A nanobody against Listeria FliJ

The starting design was a nanobody modelled against the helices of the flagellar protein FliJ from Listeria, gripping them mainly through CDR2 and CDR3. The structures and binding effects described here may be plausible, but they were computed and never measured.

Target sequence: MKGATEMNKVDEITRQINCLSEEICETENAQHQLKRTEEALVMHFHRKKKFFNSMQIYWRTGDMANRIADRILQLQREENKTMDCLAEQQTGVRRQILALEIKEDELYRARKKAWEEDE

Starting nanobody sequence: QVQLVESGGGLVQAGGSLRLSCAASGSTSGASEMGWYRQAPGKERELVAAITSRGRTDYADSVKGRFTISRDNAKNTVYLQMNSLKPEDTAVYYCNFERVLNPDNPDDVEDYWGKGTPVTVSS

The two are predicted to dock like this:
């Protein structure tokens, strides 16, 4: 049995717009989550750097001093790699939001056309 | 083919303000994001602020509350109001125009960059 056939073009597109709005909200929540992760990682690496700097003051020479200096360099490389990866994820989320806005614009235009045809 | 023309950079004392402008011309129709990135010597380029054609904004945490991005869609021009400037804000600031070519593949982007405008904040 055919239900509400042609009148549902506008309603169907409206349903798709509502689903897309939910996806945009979820993607914005992911963006906020990445910013909170960034804040936490900045604090994490700051605390680790302070710890190793205090050890460096205590162990000024010898084998232990060389080991501490190596760990400081390793920590810097780890920080750089981690923060670069996070920045790439943040760029990806921003691009996803822009792509969803394009789809939203397409749906609004399609709904306007369907509304005009409903005469 | 989009051309970007930046203006408004220069030398300013700490605590001062600058307003950057970037005008986009050419094939600028459709949904897009414009924004500002900066690069200090010895550092990687980082996002400062971005704004979509629908007005959705994103800011680096380091500039929130001090910088404001705005966009005039009729002129395809983006502005960055930079207040309470710090020496750490010293960098070359680059305008960016970006749009997604295929919404089913957001990494398929069309990307344009300005030549950059230097900003120096002295103590």
């Amino acid at each position: 049995m055919k239900g509400a056939t042609e009148m549902n073009k506008v309603d169907e597109i409206t349903r798709q717009i509502n689903c897309l709005s939910e996806e945009i909200c979820e993607t914005e929540n992911a963006q906020h989550q990445l910013k909170r992760t960034e804040e936490a990682l900045v604090m994490h690496f700051h605390r680790k750097k302070k710890f190793f700097n205090s050890m460096q003051i205590y162990w000024r020479t010898g084998d232990m001093a060389n080991r501490i200096a190596d760990r400081i360099l390793q920590l810097q490389r780890e920080e750089n790699k981690t923060m670069d990866c996070l920045a790439e994820q943040q760029t990806g989320v921003r691009r996803q939001i822009l792509a969803l806005e394009i789809k939203e614009d397409e749906l609004y235009r399609a709904r306007k056309k369907a509304w005009e045809e409903d005469e | 083919q989009v051309q970007l023309v930046e203006s408004g950079g220069g030398l300013v004392q700490a605590g001062g303000s600058l307003r950057l402008s970037c005008a986009a011309s050419g094939s600028t129709s459709g949904a897009s994001e414009m924004g500002w990135y900066r690069q200090a010597p010895g550092k990687e380029r980082e996002l400062v602020a971005a704004i979509t054609s629908r007005g959705r904004t994103d800011y680096a945490d380091s500039v929130k509350g001090r910088f404001t991005i705005s966009r005039d869609n009729a002129k395809n021009t983006v502005y960055l109001q930079m207040n309470s400037l710090k020496p750490e804000d010293t960098a070359v600031y680059y305008c960016n125009f970006e749009r997604v070519l295929n919404p089913d593949n957001p990494d398929d982007v069309e990307d344009y960059w300005g030549k950059g405008t230097p900003v120096t904040v002295s103590s």

Numbering runs sequentially along each chain, without an antibody scheme. In CDR2, the binder's Arg54 and Arg56 faced an acidic patch made of target Glu28, Glu101, Glu104 and Asp105. CDR3 lay along the helix from target Arg95 to Lys103, covering Leu98, Ala99 and Ile102 with valine and proline side chains. From CDR1, Ala31 touched target Ile102 and Glu33 formed a salt bridge with target Arg94. Each candidate was compared with the parent sequence, meaning the best design up to that point.

The first candidate combined R56Q in CDR2 with P103L in CDR3, and predicted affinity fell sharply. The binder's Arg56 had bridged target Glu28 and Glu101 while resting against Ile97, and its Pro103 had covered target Ala99, Ile102 and Lys103. The variant could not be placed reliably. Losing a positive charge between glutamates was a plausible cause, though the mutations were not separated.

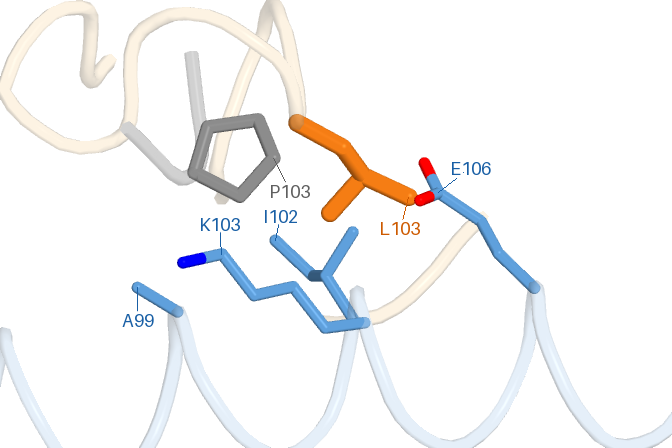
P103L laid onto the earlier pose near target Ala99, Ile102 and Lys103, with the old side chain gray, the new one orange and target residues blue. Throughout, dashed lines are the polar contacts of just the one model drawn; the description keeps to bonds found in a majority of the models.

E33T in CDR1, together with R56Y, was predicted to bind worse. The binder gave up Glu33's salt bridge to target Arg94 and Arg56's to the target glutamates, and no trustworthy binding mode emerged. Threonine and tyrosine can make hydrogen bonds but carry no charge, so either substitution could have contributed.

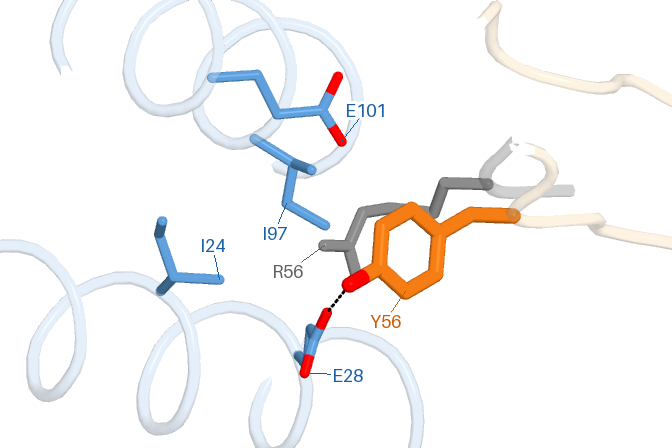
R56Y beside target Glu28, Ile97 and Glu101.

A31P in CDR1 was predicted to stabilize the complex. Where alanine had touched only target Ile102, proline also reached Glu101, and the binder's Val100 gained contact with target Arg95. The ring probably filled the site better while restricting the loop's backbone. This candidate became the parent sequence.

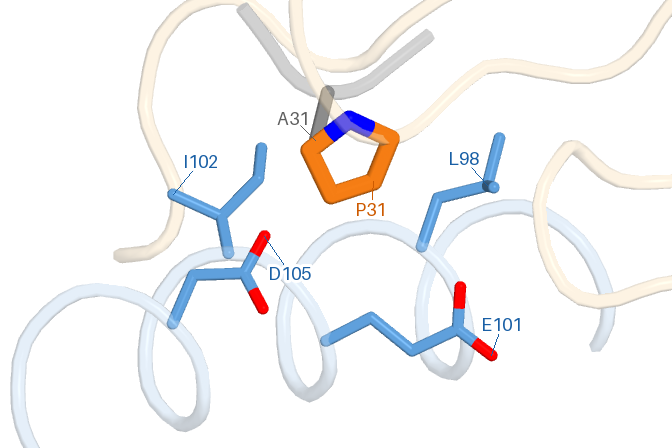
A31P near target Leu98, Glu101 and Ile102.

With E98Q and V109Q, both in CDR3, predicted affinity dropped steeply. The binder's Glu98 had lain against target Arg95 and formed a salt bridge with it, whereas glutamine merely grazed target Leu98. Gln109 still touched Arg95, but put a polar amide where valine had offered a nonpolar surface. Both mutations altered the arginine's surroundings, and their shares of the loss were unclear.

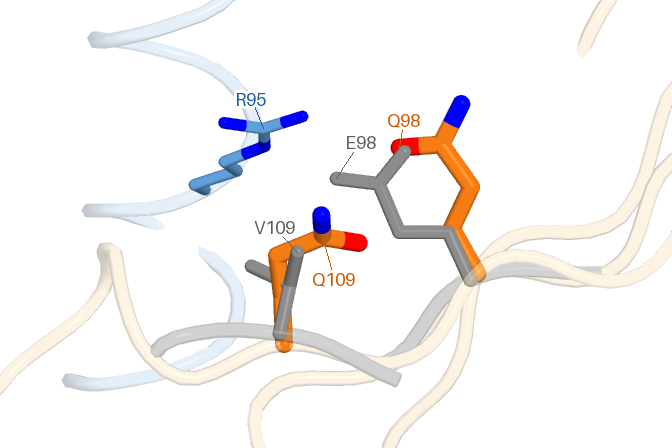
E98Q and V109Q around target Arg95.

The CDR2 pair R56S and Y59E was predicted to bind much worse, and its position on the target was uncertain. Serine had neither the reach nor the charge to replace Arg56 between target Glu28 and Glu101. The binder's Tyr59 had made a backbone hydrogen bond to target Lys35, which glutamate could in principle keep, although its added negative charge may also have mattered.

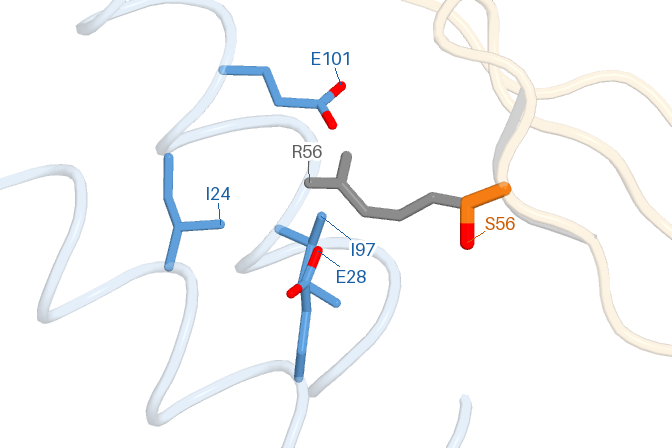
R56S laid onto the earlier pose near target Glu28, Ile97 and Glu101.

Y59K on its own left predicted affinity about the same, and the parent sequence stayed. Lysine kept the backbone hydrogen bond to target Lys35. A main-chain contact need not depend on the side chain, which probably explained why such a different residue was tolerated.

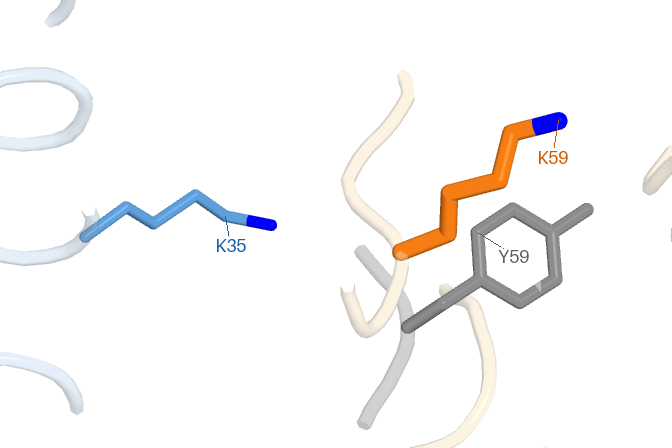
Y59K beside target Lys35.

The neighbouring CDR1 mutations P31V and S32P were predicted to destabilize the complex severely. The binder's Pro31 had sat against target Glu101 and Ile102, while Ser32 only brushed target Leu98. No dependable pose was found. Moving the proline along by one residue may have reshaped the loop, but this pair could not show which mutation was responsible.

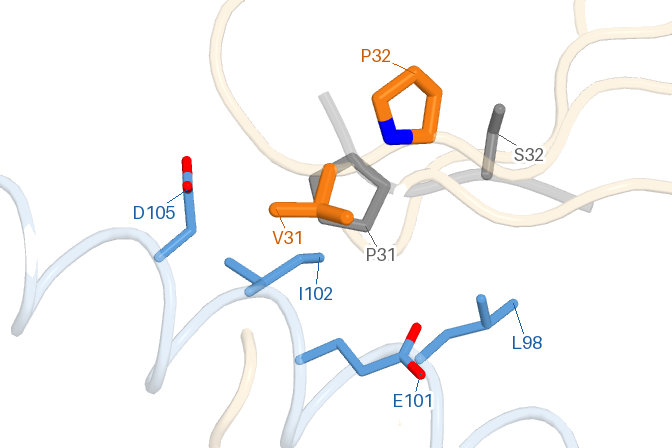
P31V and S32P near target Leu98, Glu101 and Ile102.

E33M with P103K made little difference to predicted affinity, and neither was kept. Methionine traded the salt bridge with target Arg94 for packing against it. The new lysine left target Ala99, stayed against Ile102 and Lys103, and formed a salt bridge with Glu106. Elsewhere, the binder's Thr52 gained a hydrogen bond to target Glu101 as Pro31 lost touch with that residue, so gains and losses may have cancelled.

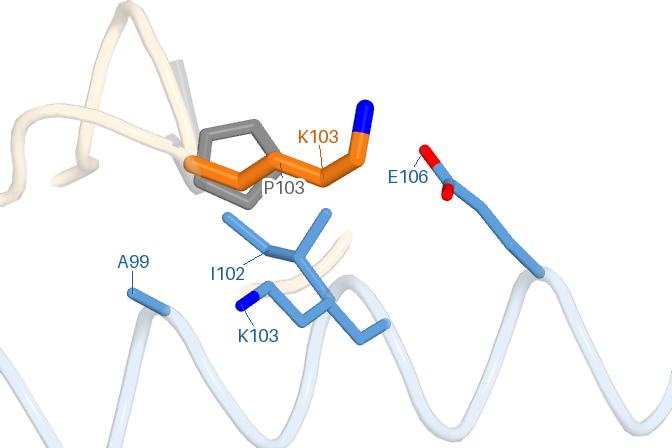
P103K among target Ala99, Ile102, Lys103 and Glu106.

R56H alone sent predicted affinity far down, leaving no convincing placement of the nanobody. Histidine is shorter than arginine and mostly uncharged at neutral pH, making it a poor partner for target Glu28 and Glu101. As a single mutation, it supported the inference that binder position 56 needed a long, positively charged side chain.

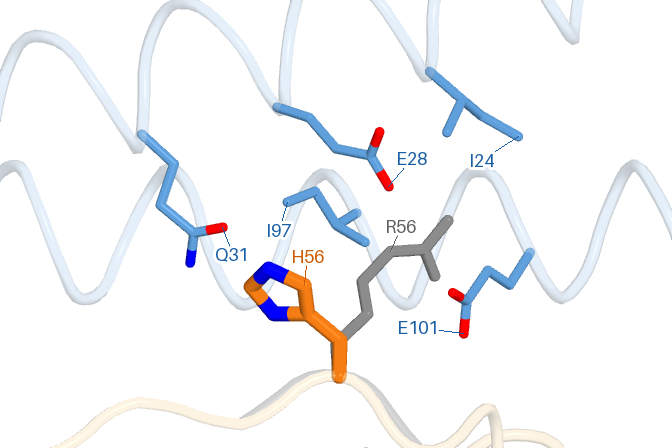
R56H laid onto the earlier pose near target Glu28, Gln31 and Glu101.

P31V by itself was predicted to bind far worse. Proline's contacts with target Glu101 and Ile102 gave way to an unresolved binding mode, so the earlier loss could be explained without S32P. Since alanine had been acceptable here and proline better, valine's branching near the backbone may have suited the loop or the available space poorly.

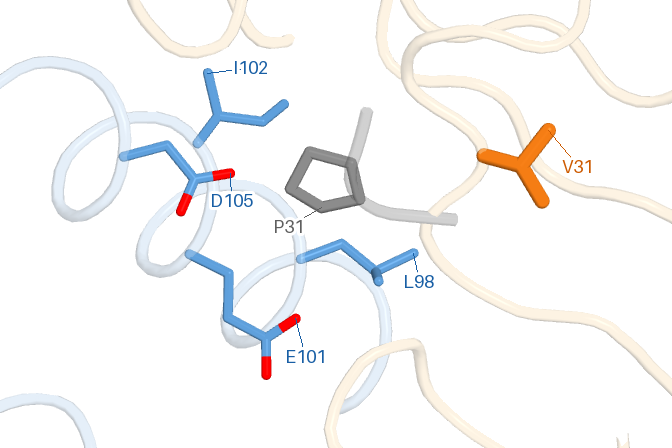
P31V laid onto the earlier pose near target Glu101 and Ile102.

After P103Y, predicted affinity was essentially unchanged, and the parent sequence was retained. Tyrosine touched target Ala99 and Lys103 but no longer Ile102. The binder's Asp104 lost its salt bridge to target Lys103, while its Glu98 gained one to target Arg94. This CDR3 position seemed able to accommodate large side chains by redistributing contacts.

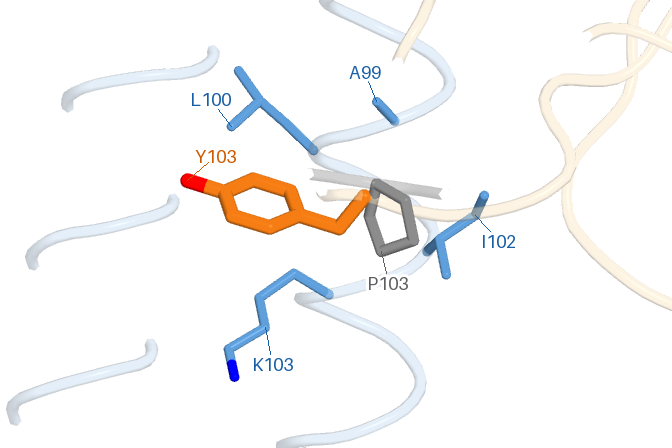
P103Y beside target Ala99, Ile102 and Lys103.

Combining P31V with R56K was predicted to destabilize the complex greatly. Neither Pro31's packing at target Ile102 nor Arg56's salt bridges could be traced in the uncertain model that resulted. Because P31V alone had already caused a large loss, this candidate said little about lysine at position 56.

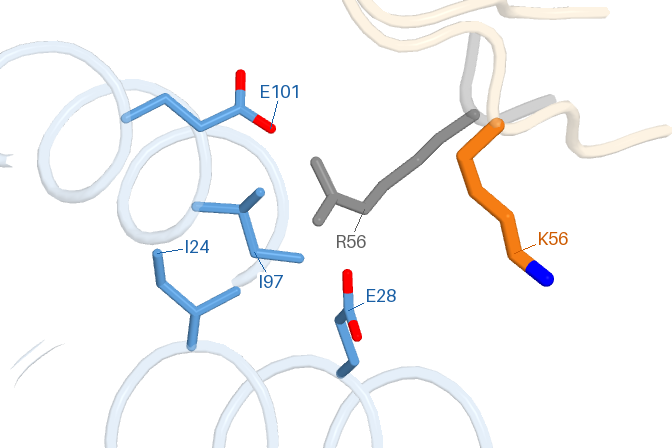
R56K laid onto the earlier pose near target Glu28, Ile97 and Glu101.

V109D in CDR3 brought a large fall in predicted affinity. Aspartate stayed against target Arg95 and even formed a salt bridge with it, but the binder's Glu98 lost its own bridge to that arginine, and Pro106 came away from target Gln96 and Ala99. The new acid apparently competed with an existing partner and disturbed the loop. Valine's nonpolar contact seemed more useful here than another charge.

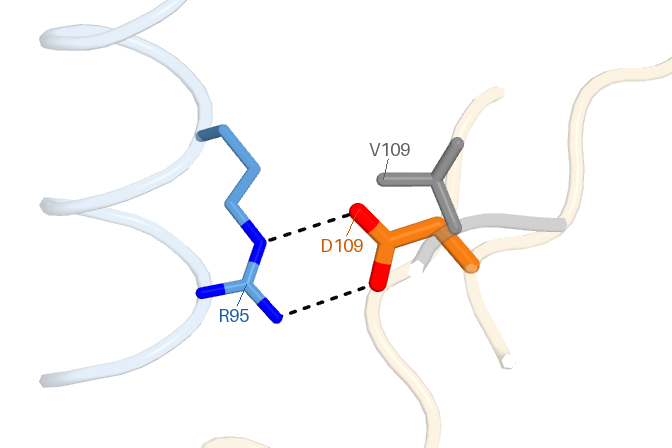
V109D beside target Arg95.

The P106Q candidate was predicted to bind worse. In the binder's CDR3, proline had lain across target Arg95, Gln96 and Ala99, and glutamine retained only Gln96. A flexible polar side chain was probably a poor substitute for a compact ring that both fitted the helix surface and stiffened the loop.

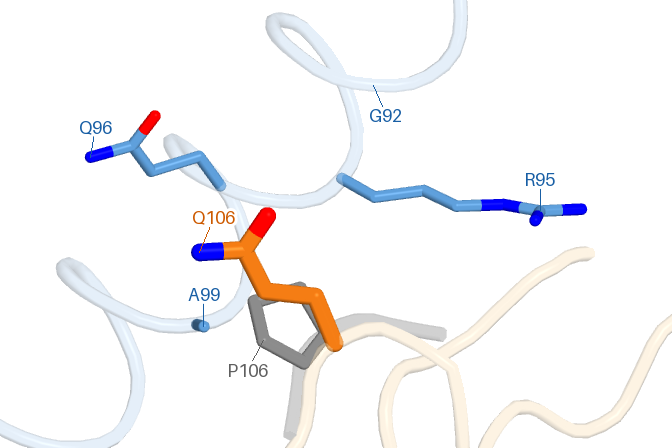
P106Q near target Arg95, Gln96 and Ala99.

With R56K and D58S together in CDR2, predicted affinity held roughly level, and the parent sequence stayed in place. Lysine kept the salt bridge to target Glu28 and exchanged the one to Glu101 for a hydrogen bond to Gln31. Serine gave up Asp58's bridge to target Lys35 and found no lasting partner. That bridge appeared dispensable, although new contacts from the binder's Glu33 and Glu98 to target Arg94 may have compensated.

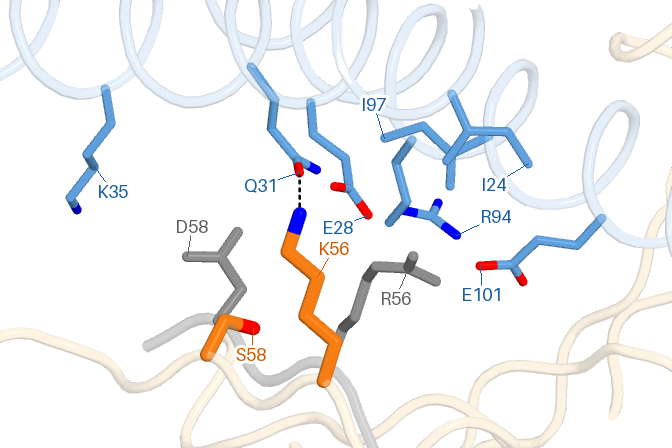
R56K and D58S near target Glu28, Gln31, Lys35 and Glu101.

Predicted affinity rose with S32N in CDR1 and D58Y in CDR2. Asparagine, like serine, only skimmed target Leu98. Tyrosine replaced the salt bridge to target Lys35 with packing against Gln31 and Arg94, whose long side chains offer surface to an aromatic ring. The binder's Arg54 also gained a hydrogen bond to the backbone of target Glu101, and its Asp107 a salt bridge to target Arg95. Tyrosine made the more visible change, but neither mutation was tested alone. Both entered the parent sequence.

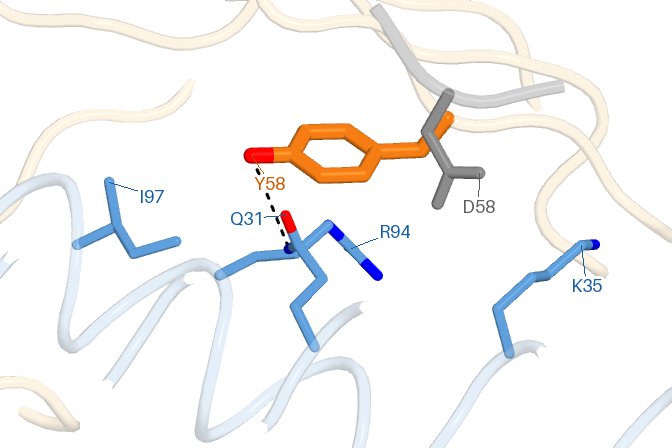
D58Y among target Gln31, Lys35, Arg94 and Ile97.

R56K, alone on this new parent sequence, was predicted to bind about equally well and was not adopted. Arginine had bridged target Glu28 and Glu101 and touched Ile97, while lysine bridged Glu28 and hydrogen-bonded to Gln31. Set against the losses in every candidate with an uncharged residue here, this suggested that a long side chain's positive charge mattered more than arginine's exact contacts.

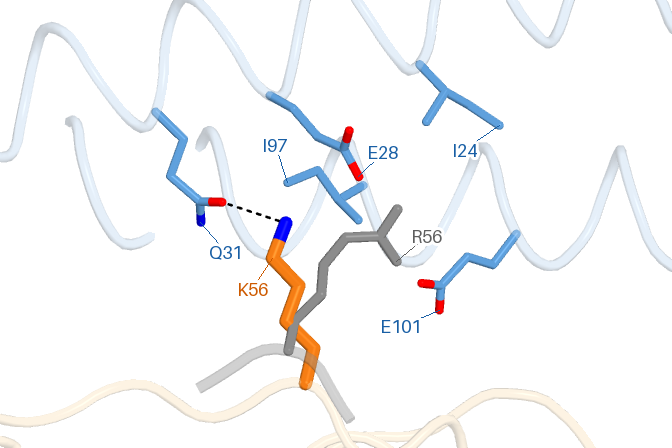
R56K near target Glu28, Gln31 and Glu101.

T28V in CDR1 and T52S in CDR2 were together predicted to stabilize the complex, and both were carried forward. Binder position 28 had no persistent target contact before or after, and position 52 remained at the fringe of target Leu98. The binder's Arg54 actually lost its hydrogen bond to the backbone of target Glu101. The contacts did not explain this gain.

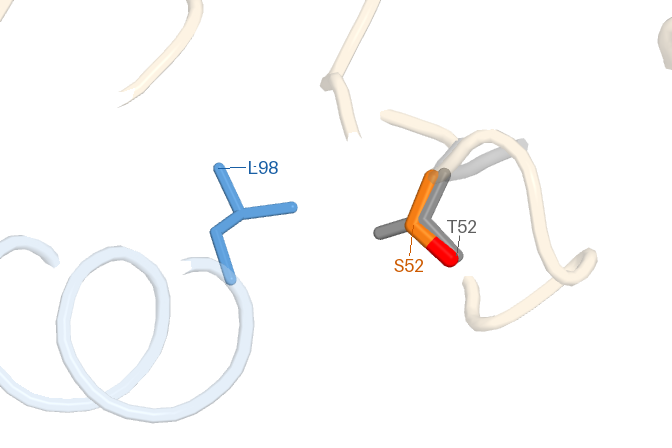
T52S near target Leu98.

That candidate was the best overall. It carried T28V, A31P, S32N, T52S and D58Y, had a confidently modelled interface, and was predicted to bind far better than the starting design.

Final nanobody sequence: QVQLVESGGGLVQAGGSLRLSCAASGSVSGPNEMGWYRQAPGKERELVAAISSRGRTYYADSVKGRFTISRDNAKNTVYLQMNSLKPEDTAVYYCNFERVLNPDNPDDVEDYWGKGTPVTVSS

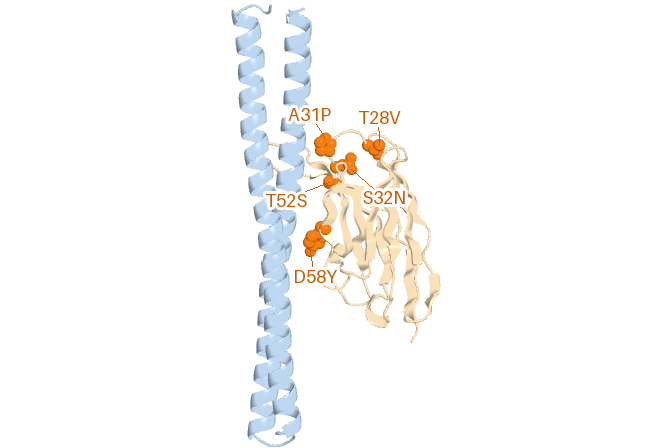
The whole final complex, with the target pale blue, the binder pale orange and side chains that differ from the start as orange spheres.

The predictions favored a binder that met the target's acidic patch with long, positive side chains: arginine or lysine at position 56 for target Glu28, alongside Arg54, which was never varied, for target Glu104 and Asp105. They favored proline at binder position 31 against target Glu101 and Ile102, and at 106 against target Arg95, Gln96 and Ala99. Target Arg95 was best served by the binder's acidic Glu98 and nonpolar Val109, with Asp107 adding a salt bridge and Val100 covering the adjoining hydrophobic surface. Tyrosine at 58, which finished against target Gln90 and Arg94, was favored in company with Asn32.

Binder positions 59 and 103 tolerated some very different side chains without predicted gain. The changes to avoid, on these predictions, were removing the positive charge at 56, putting valine at 31, and introducing the polar replacements tried at 106 and 109, even when one offered a new salt bridge.